Side-chain swaps in a nanobody against UspA

The surface this nanobody covered on UspA, the bacterial universal stress global response regulator, was a helix face and its neighbouring loops, with a mix of hydrophobic and charged side chains. All structures and outcomes here were computed, and none was measured in the lab.

Target sequence: MLPRFQHILVPVDLTPKNRVALDIAFELATDNKARVSLLHVTQTINTADETLAFYDRLQQRVRDDLESLSQRFSDAGLAVEVKVPLGQPLKEIVSFAATHQVDLIVMSSHPVDKEDLLQSWGTLSYKVSVACPCPILLMK

Starting nanobody (VHH): QLQLVESGGGLVQAGGSLRLSCTASGSTDFMGWFRQGPGKEREFVAVIFVKEGSTYYVDSVKGRFTISRDNAKNTLYLQMNSLKSEDTAVYYCAADEGFQDQFNYWGKGTRVTVSS

In silico complex, binder last:
Amino acid sequence: MLPRFQHILVPVDLTPKNRVALDIAFELATDNKARVSLLHVTQTINTADETLAFYDRLQQRVRDDLESLSQRFSDAGLAVEVKVPLGQPLKEIVSFAATHQVDLIVMSSHPVDKEDLLQSWGTLSYKVSVACPCPILLMK
Amino acid sequence: QLQLVESGGGLVQAGGSLRLSCTASGSTDFMGWFRQGPGKEREFVAVIFVKEGSTYYVDSVKGRFTISRDNAKNTLYLQMNSLKSEDTAVYYCAADEGFQDQFNYWGKGTRVTVSS
């Protein structure tokens, strides 16, 4: 059977809910001998240059966490990389997928709140599924 | 579910002072103040890391505003001195719980109006 996927992207928000997405990504990467990218976007909110030290500190903390999560992939002989861009999550995830030949995104999703329909469609996983051209697996 | 409750806003004359408070219902990793003026986007004001006390400010408030925290009370403060009309805004408390390295929780805000 030919490998289906060669590059799997896993956007990570560092919550326990990401464990299921990471487990599935590991199984798929193993079965396909795919490389894996673990990505967390450190989100900024209308900040001036003088707040960059705060965000740099956050990026460093996240990088350490992602390196720890990447260990199981590297221990299994899979190519794995960690990315922690600064910016807006949707924009950075879509841009990464488009420019790095990602052919599958695996991520966690939260239930949509029917009582707040206008705000509910704003969940990141939902926005990624609409905007990204590659296949996406949402772990609900 | 972390809850943040702000207080201390009000009407003050230019050059005056106010102290804002924000009480958190549980543990936090870092906390901060953001503000949104009339017709403007929400902007960063100040942040403190809870354990080591490191602070970060936007330049427009440096020397006038001081962020601090009473760890025993889980309460964040913003001392605002030498207030200007440009400081008129709704001030929001924000925090990271669970060490997700982003501001996941927000208060409902407290209004500050600086009159000339």

Numbering runs sequentially along each chain and follows no antibody scheme. Every swap was made in the binder, and "the template" means the best design at that point.

1. Think of D29->I as a neutral swap for predicted binding. Binder D29 had formed a salt bridge with target R61, which isoleucine only grazed, and binder Q100 also lost contact with target T15. The bridge seemed dispensable, and the template stayed.

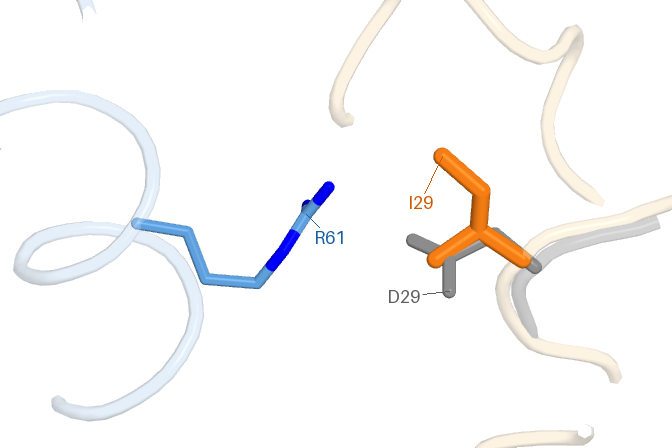
D29->I beside target R61, with the old side chain in gray, the new one in orange and the target in blue. The close-ups each come from a single predicted structure, whose polar contacts are dashed; a bond that most other predictions lack is treated as absent in the text.

2. Assessed for binding to the target, the Y56->E mutant was predicted to hold less strongly than the template. The tyrosine had rested on target A53 and F54, whereas the mutant could not be placed reliably. A carboxylate was probably a poor match for that hydrophobic patch, and Y56 stayed.

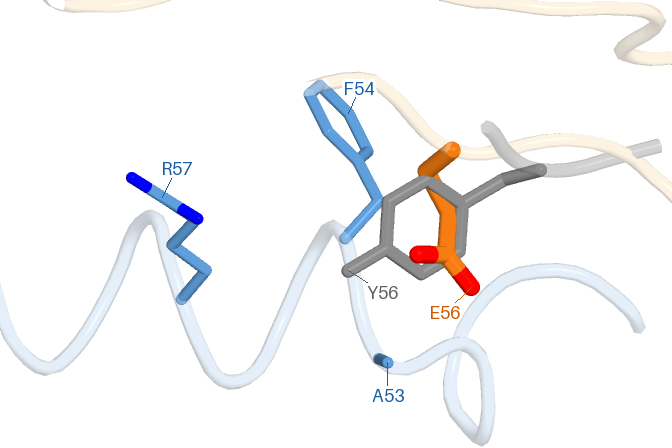
Y56->E with target A53, F54 and R57.

3. So, the F99->K mutant versus the template: they were predicted to bind about the same. Phenylalanine had only brushed target R61, and lysine only brushed target L14. Such light contact may explain why trading a ring for a charge mattered little. The template did not change.

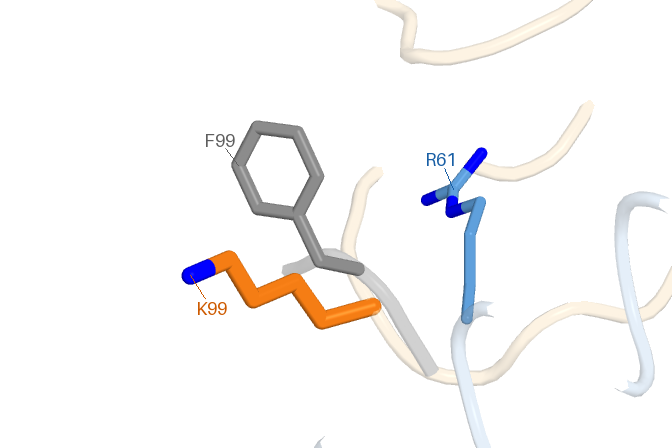
F99->K near target R61.

4. One would expect the mutant with Y56->P and F99->W to bind far more weakly than the template. No dependable bound structure emerged, and the pair was dropped. Proline removed the ring that had covered target A53 and F54 and may have distorted the binder's strand, but the tryptophan could have contributed too.

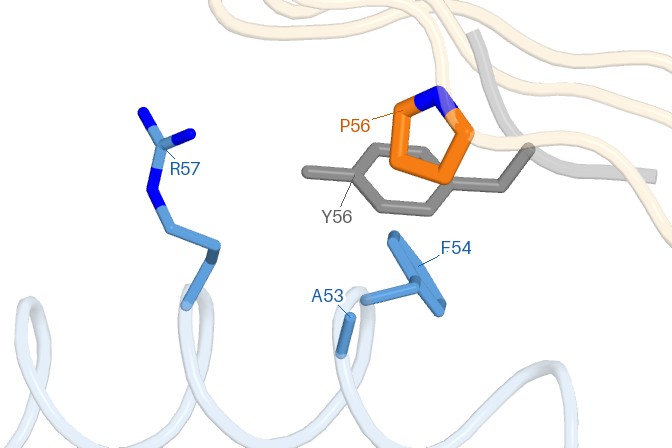
Y56->P with target A53, F54 and R57.

5. Think of D101->Y as an upgrade to predicted binding. Aspartate had touched target L58 and V62 and paired with R61, but sat near the like charge of target D65. Tyrosine lay against target L14, L58, R61, V62 and D65, and hydrogen-bonded to D65. Binder E52 also replaced D29 in a salt bridge to R61. Less repulsion and broader packing plausibly explained the gain, and this mutant became the template.

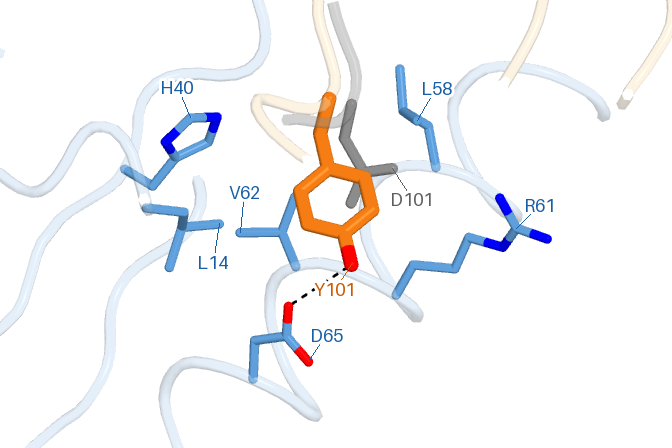
D101->Y among target L14, L58, R61, V62 and D65.

6. In modelled binding to the target, the F30->L mutant was about as strong as the template. Leucine kept phenylalanine's contacts with target F54 and L58, suggesting that a ring was optional here. Binder Y101 lost its contacts with target L14 and D65, hydrogen bond included, at no evident net cost. The swap was not kept.

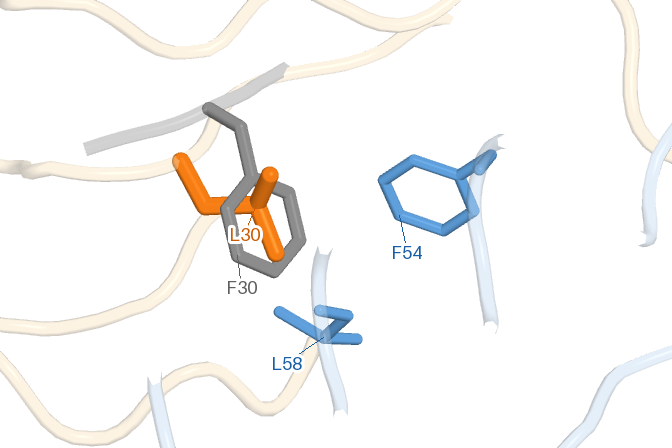
F30->L with target F54 and L58.

7. So, Q102->H versus the template: the prediction was roughly a tie. Histidine settled against target Q43, which glutamine had hardly reached, and binder D29 and F103 picked up target R61 and I45 respectively. Hydrogen bonds to target R57 and E50 disappeared, perhaps offsetting those gains. The template stayed.

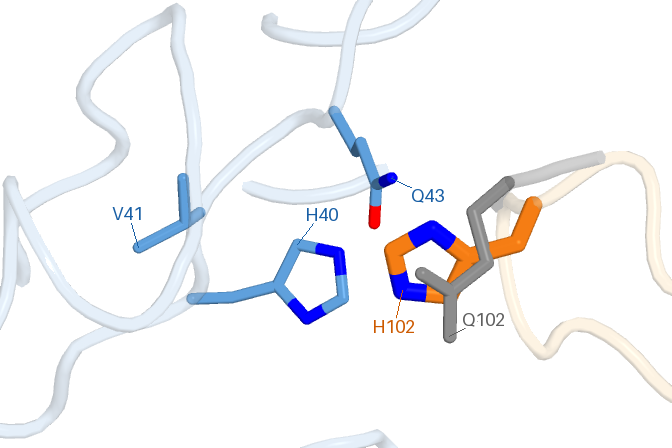
Q102->H beside target H40, V41 and Q43.

8. One would expect the mutant carrying F30->I and F99->K to bind more tightly than the template. Isoleucine kept target L58 but gave up F54, while position 99 still only skimmed the target. Binder Q102 gained packing and a hydrogen bond to the backbone at target Q43, and binder Y101 let go of target L14 and D65. F99->K had been neutral on an earlier template, which hinted at I30, but that swap was never tried alone. Both were carried forward.

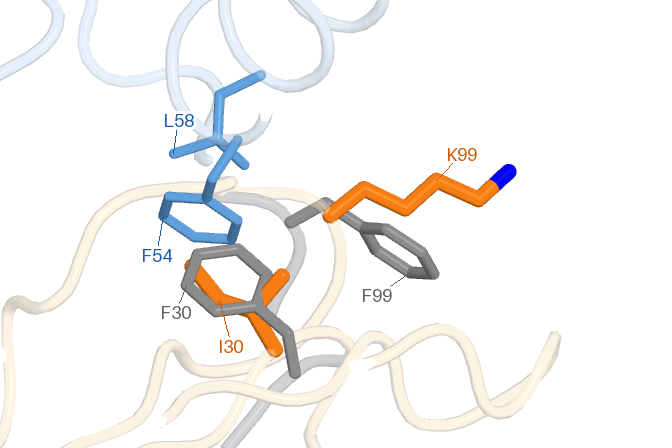
F30->I and F99->K, with target F54 and L58.

9. Think of Q102->N as a step up in predicted binding. Both amides hydrogen-bonded to the backbone of target V41 and Q43, and asparagine shed glutamine's packing on T42 and Q43. The contacts alone did not explain the gain, though a shorter side chain may have made the same bonds with less flexibility to lose. This became the template.

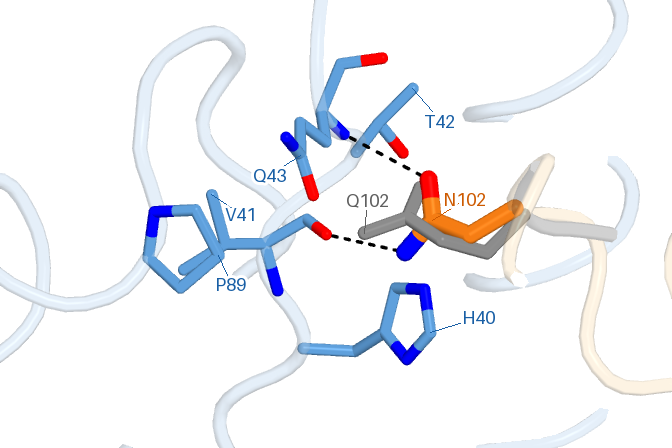
Q102->N beside target H40, V41, T42 and Q43.

10. Assessed for target binding, the mutant with N102->Q and F103->V was predicted to be far weaker than the template. Glutamine kept the bond to target V41 but traded Q43 for H40. Valine scarcely reached target F54, where phenylalanine had packed, and hydrogen bonds to target R57 vanished. Undoing the previous gain and shrinking a hydrophobic contact probably both hurt. Neither swap was kept.

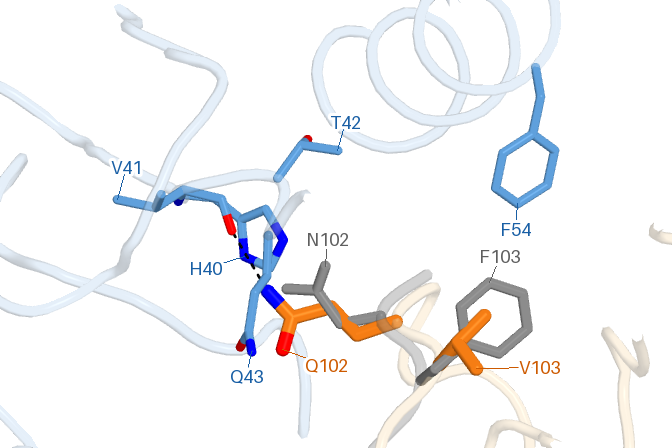
N102->Q and F103->V with target H40, V41, Q43 and F54.

11. So, Y101->F versus the template: the mutant was predicted to bind much more weakly. The ring still met target L58, R61 and V62 and added L14, but binder I30 and F49 both came off L58, and binder S54 lost its bond to target R57. Tyrosine had shown no hydrogen bond to the target in this template, so its hydroxyl may instead have helped position the ring or suited the polar surroundings. Y101 stayed.

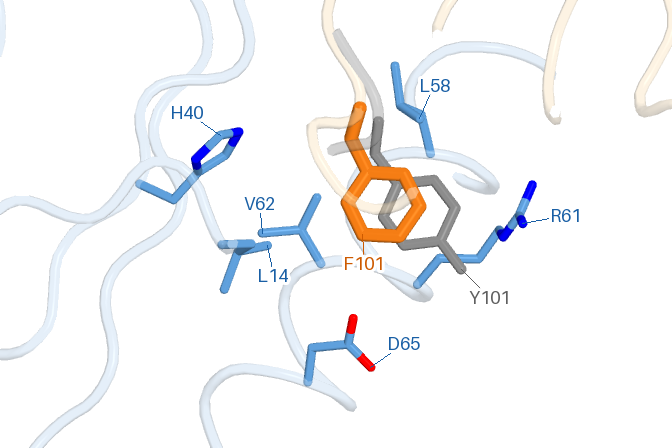
Y101->F among target L14, L58, R61, V62 and D65.

12. One would expect E52->T together with Y101->F to leave binding far weaker than the template's. Glutamate's salt bridges to target R57 and R61 gave way to a threonine hydrogen bond to R61, and the ring at 101 traded target R61 for L14. A new bridge from binder K99 to target D65 brought no rescue. Since Y101->F alone had been very costly, the effect of T52 remained unclear. Both were dropped.

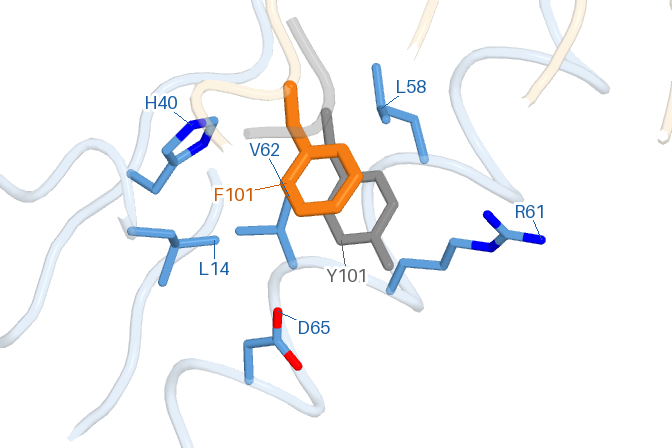
Y101->F in the double mutant, with target L14, L58, R61 and V62.

13. Think of F103->Y as a large downgrade to predicted binding. Tyrosine kept target F54 and added I45, but binder I30 left target L58, and hydrogen bonds from binder S54 and D59 to target R57 and E50 were lost. Fitting a hydroxyl into this hydrophobic spot may have shifted the interface. F103 stayed.

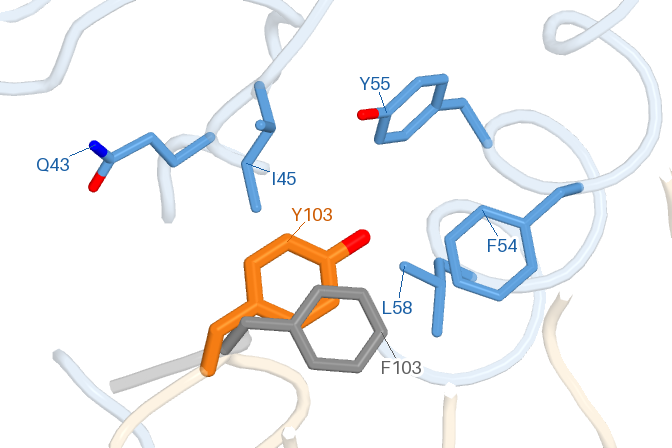
F103->Y among target I45, F54, Y55 and L58.

14. For computed binding to the target, the Q100->T mutant came out about level with the template. Glutamine had leaned on target T15, while threonine made only glancing contact with target D13, L14, T15 and H40. The T15 packing apparently contributed little, and the template was unchanged.

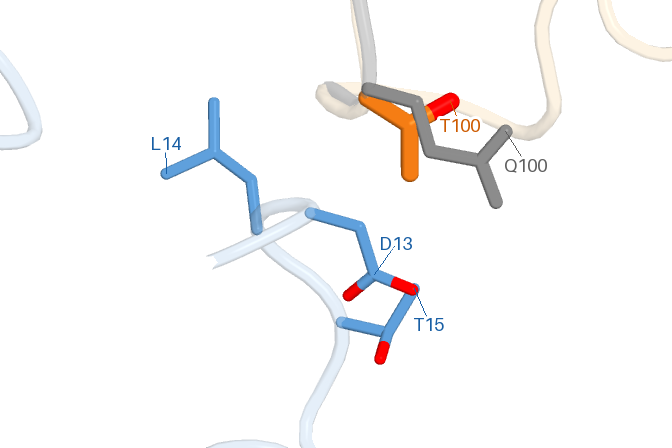
Q100->T near target D13, L14 and T15.

15. So, Y56->W versus the template: predicted binding was about equal. Tryptophan still covered target A53 and F54, and lay against R57 where tyrosine had hydrogen-bonded to it. Binder S54 lost its bond to R57 too. Set beside the glutamate result, this suggested that a broad hydrophobic face was what counted. Y56 was retained.

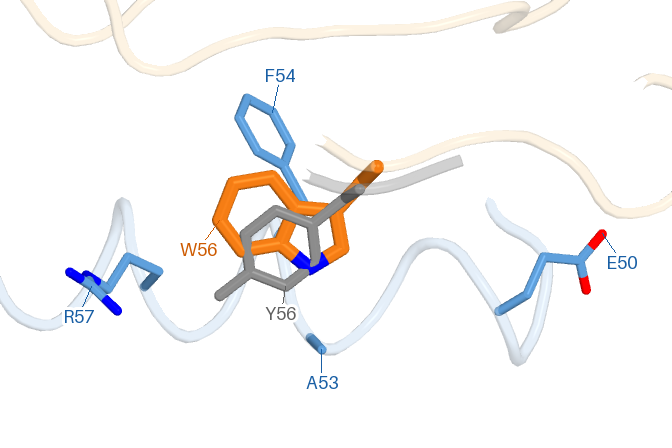
Y56->W with target E50, A53, F54 and R57.

16. One would expect the mutant with K99->G and Q100->F to bind much more weakly than the template. Position 99 stayed peripheral, while F100 kept target T15 and added a backbone hydrogen bond to target H40. Target R61 switched its salt bridge from binder E52 to D29. These contacts did not explain the drop, though glycine may have loosened the loop. The pair was discarded.

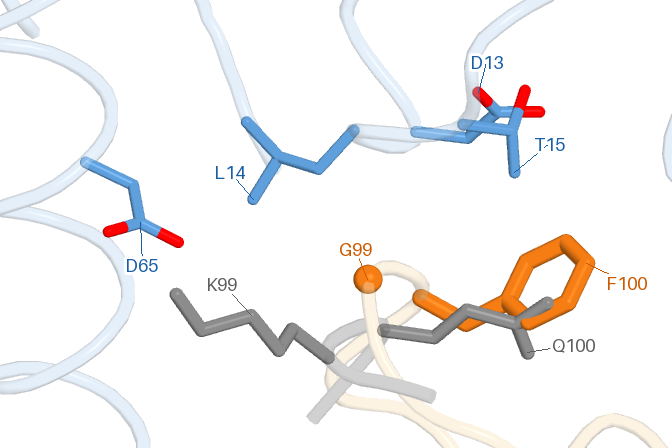
K99->G and Q100->F near target D13, L14, T15 and D65.

17. Think of I30->A as a major loss of predicted binding. Isoleucine had pressed on target L58, while alanine found no lasting contact. Binder Y101 regained target L14 and D65, but hydrogen bonds from binder S54 and D59 were lost. Phenylalanine, leucine and isoleucine had all reached L58, so alanine was probably too short. I30 stayed.

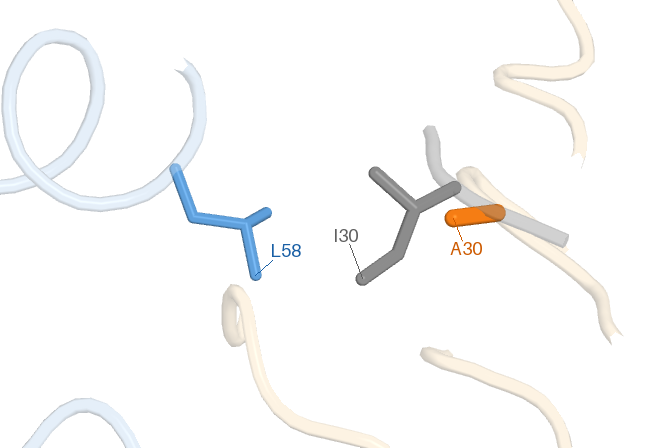
I30->A beside target L58.

18. Assessed for binding to the target, the F49->P mutant was predicted to be far weaker than the template. Phenylalanine had spanned target F54, R57, L58 and R61, whereas proline reached only R61, and binder F44 also lost F54. Missing packing, perhaps with a disturbed strand, was the likely cause. The swap was dropped.

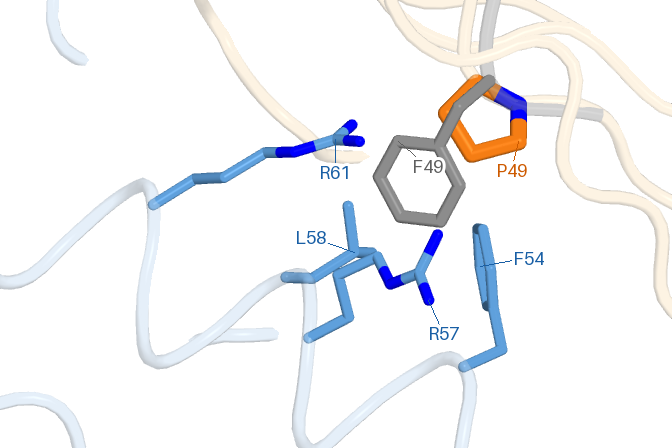
F49->P with target F54, R57, L58 and R61.

The best design overall was mutant 9, carrying F30->I, F99->K, D101->Y and Q102->N. It was predicted to bind far better than the start, with a confidently modelled interface.

Final sequence: QLQLVESGGGLVQAGGSLRLSCTASGSTDIMGWFRQGPGKEREFVAVIFVKEGSTYYVDSVKGRFTISRDNAKNTLYLQMNSLKSEDTAVYYCAADEGKQYNFNYWGKGTRVTVSS

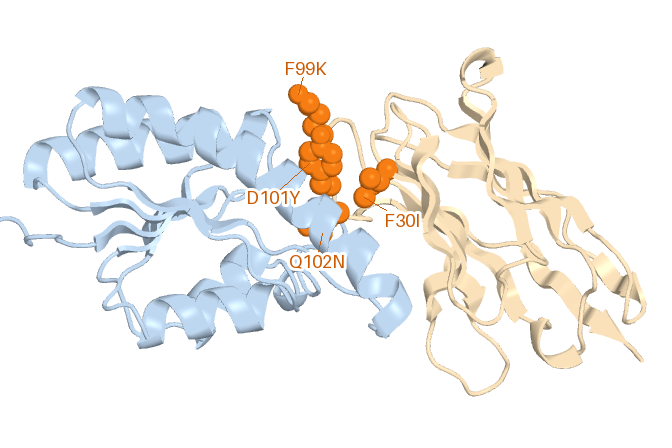
The final complex, with UspA in pale blue, the nanobody in pale orange and the side chains that differ from the start as orange spheres.

The predictions favored hydrophobic cover for target F54 and L58, with polar partners around it. On the binder, that meant phenylalanine at 49 and 103, tyrosine or tryptophan at 56, and a sizeable hydrophobic residue such as isoleucine at 30. They also favored tyrosine at 101, against target L58, R61 and V62, and asparagine at 102, bonding to the backbone of target V41 and Q43. Binder E52 paired with target R57 and R61, and binder F34 and W106 covered target I45, though none of these was tested alone. Positions 29, 99 and 100 each tolerated a single swap.

The predictions argued against acidic residues at binder 56 or 101, alanine at 30, proline at 49, and glycine at 99 combined with phenylalanine at 100. They also warned against treating phenylalanine and tyrosine as interchangeable: the hydroxyl was strongly favored at 101 and strongly disfavored at 103.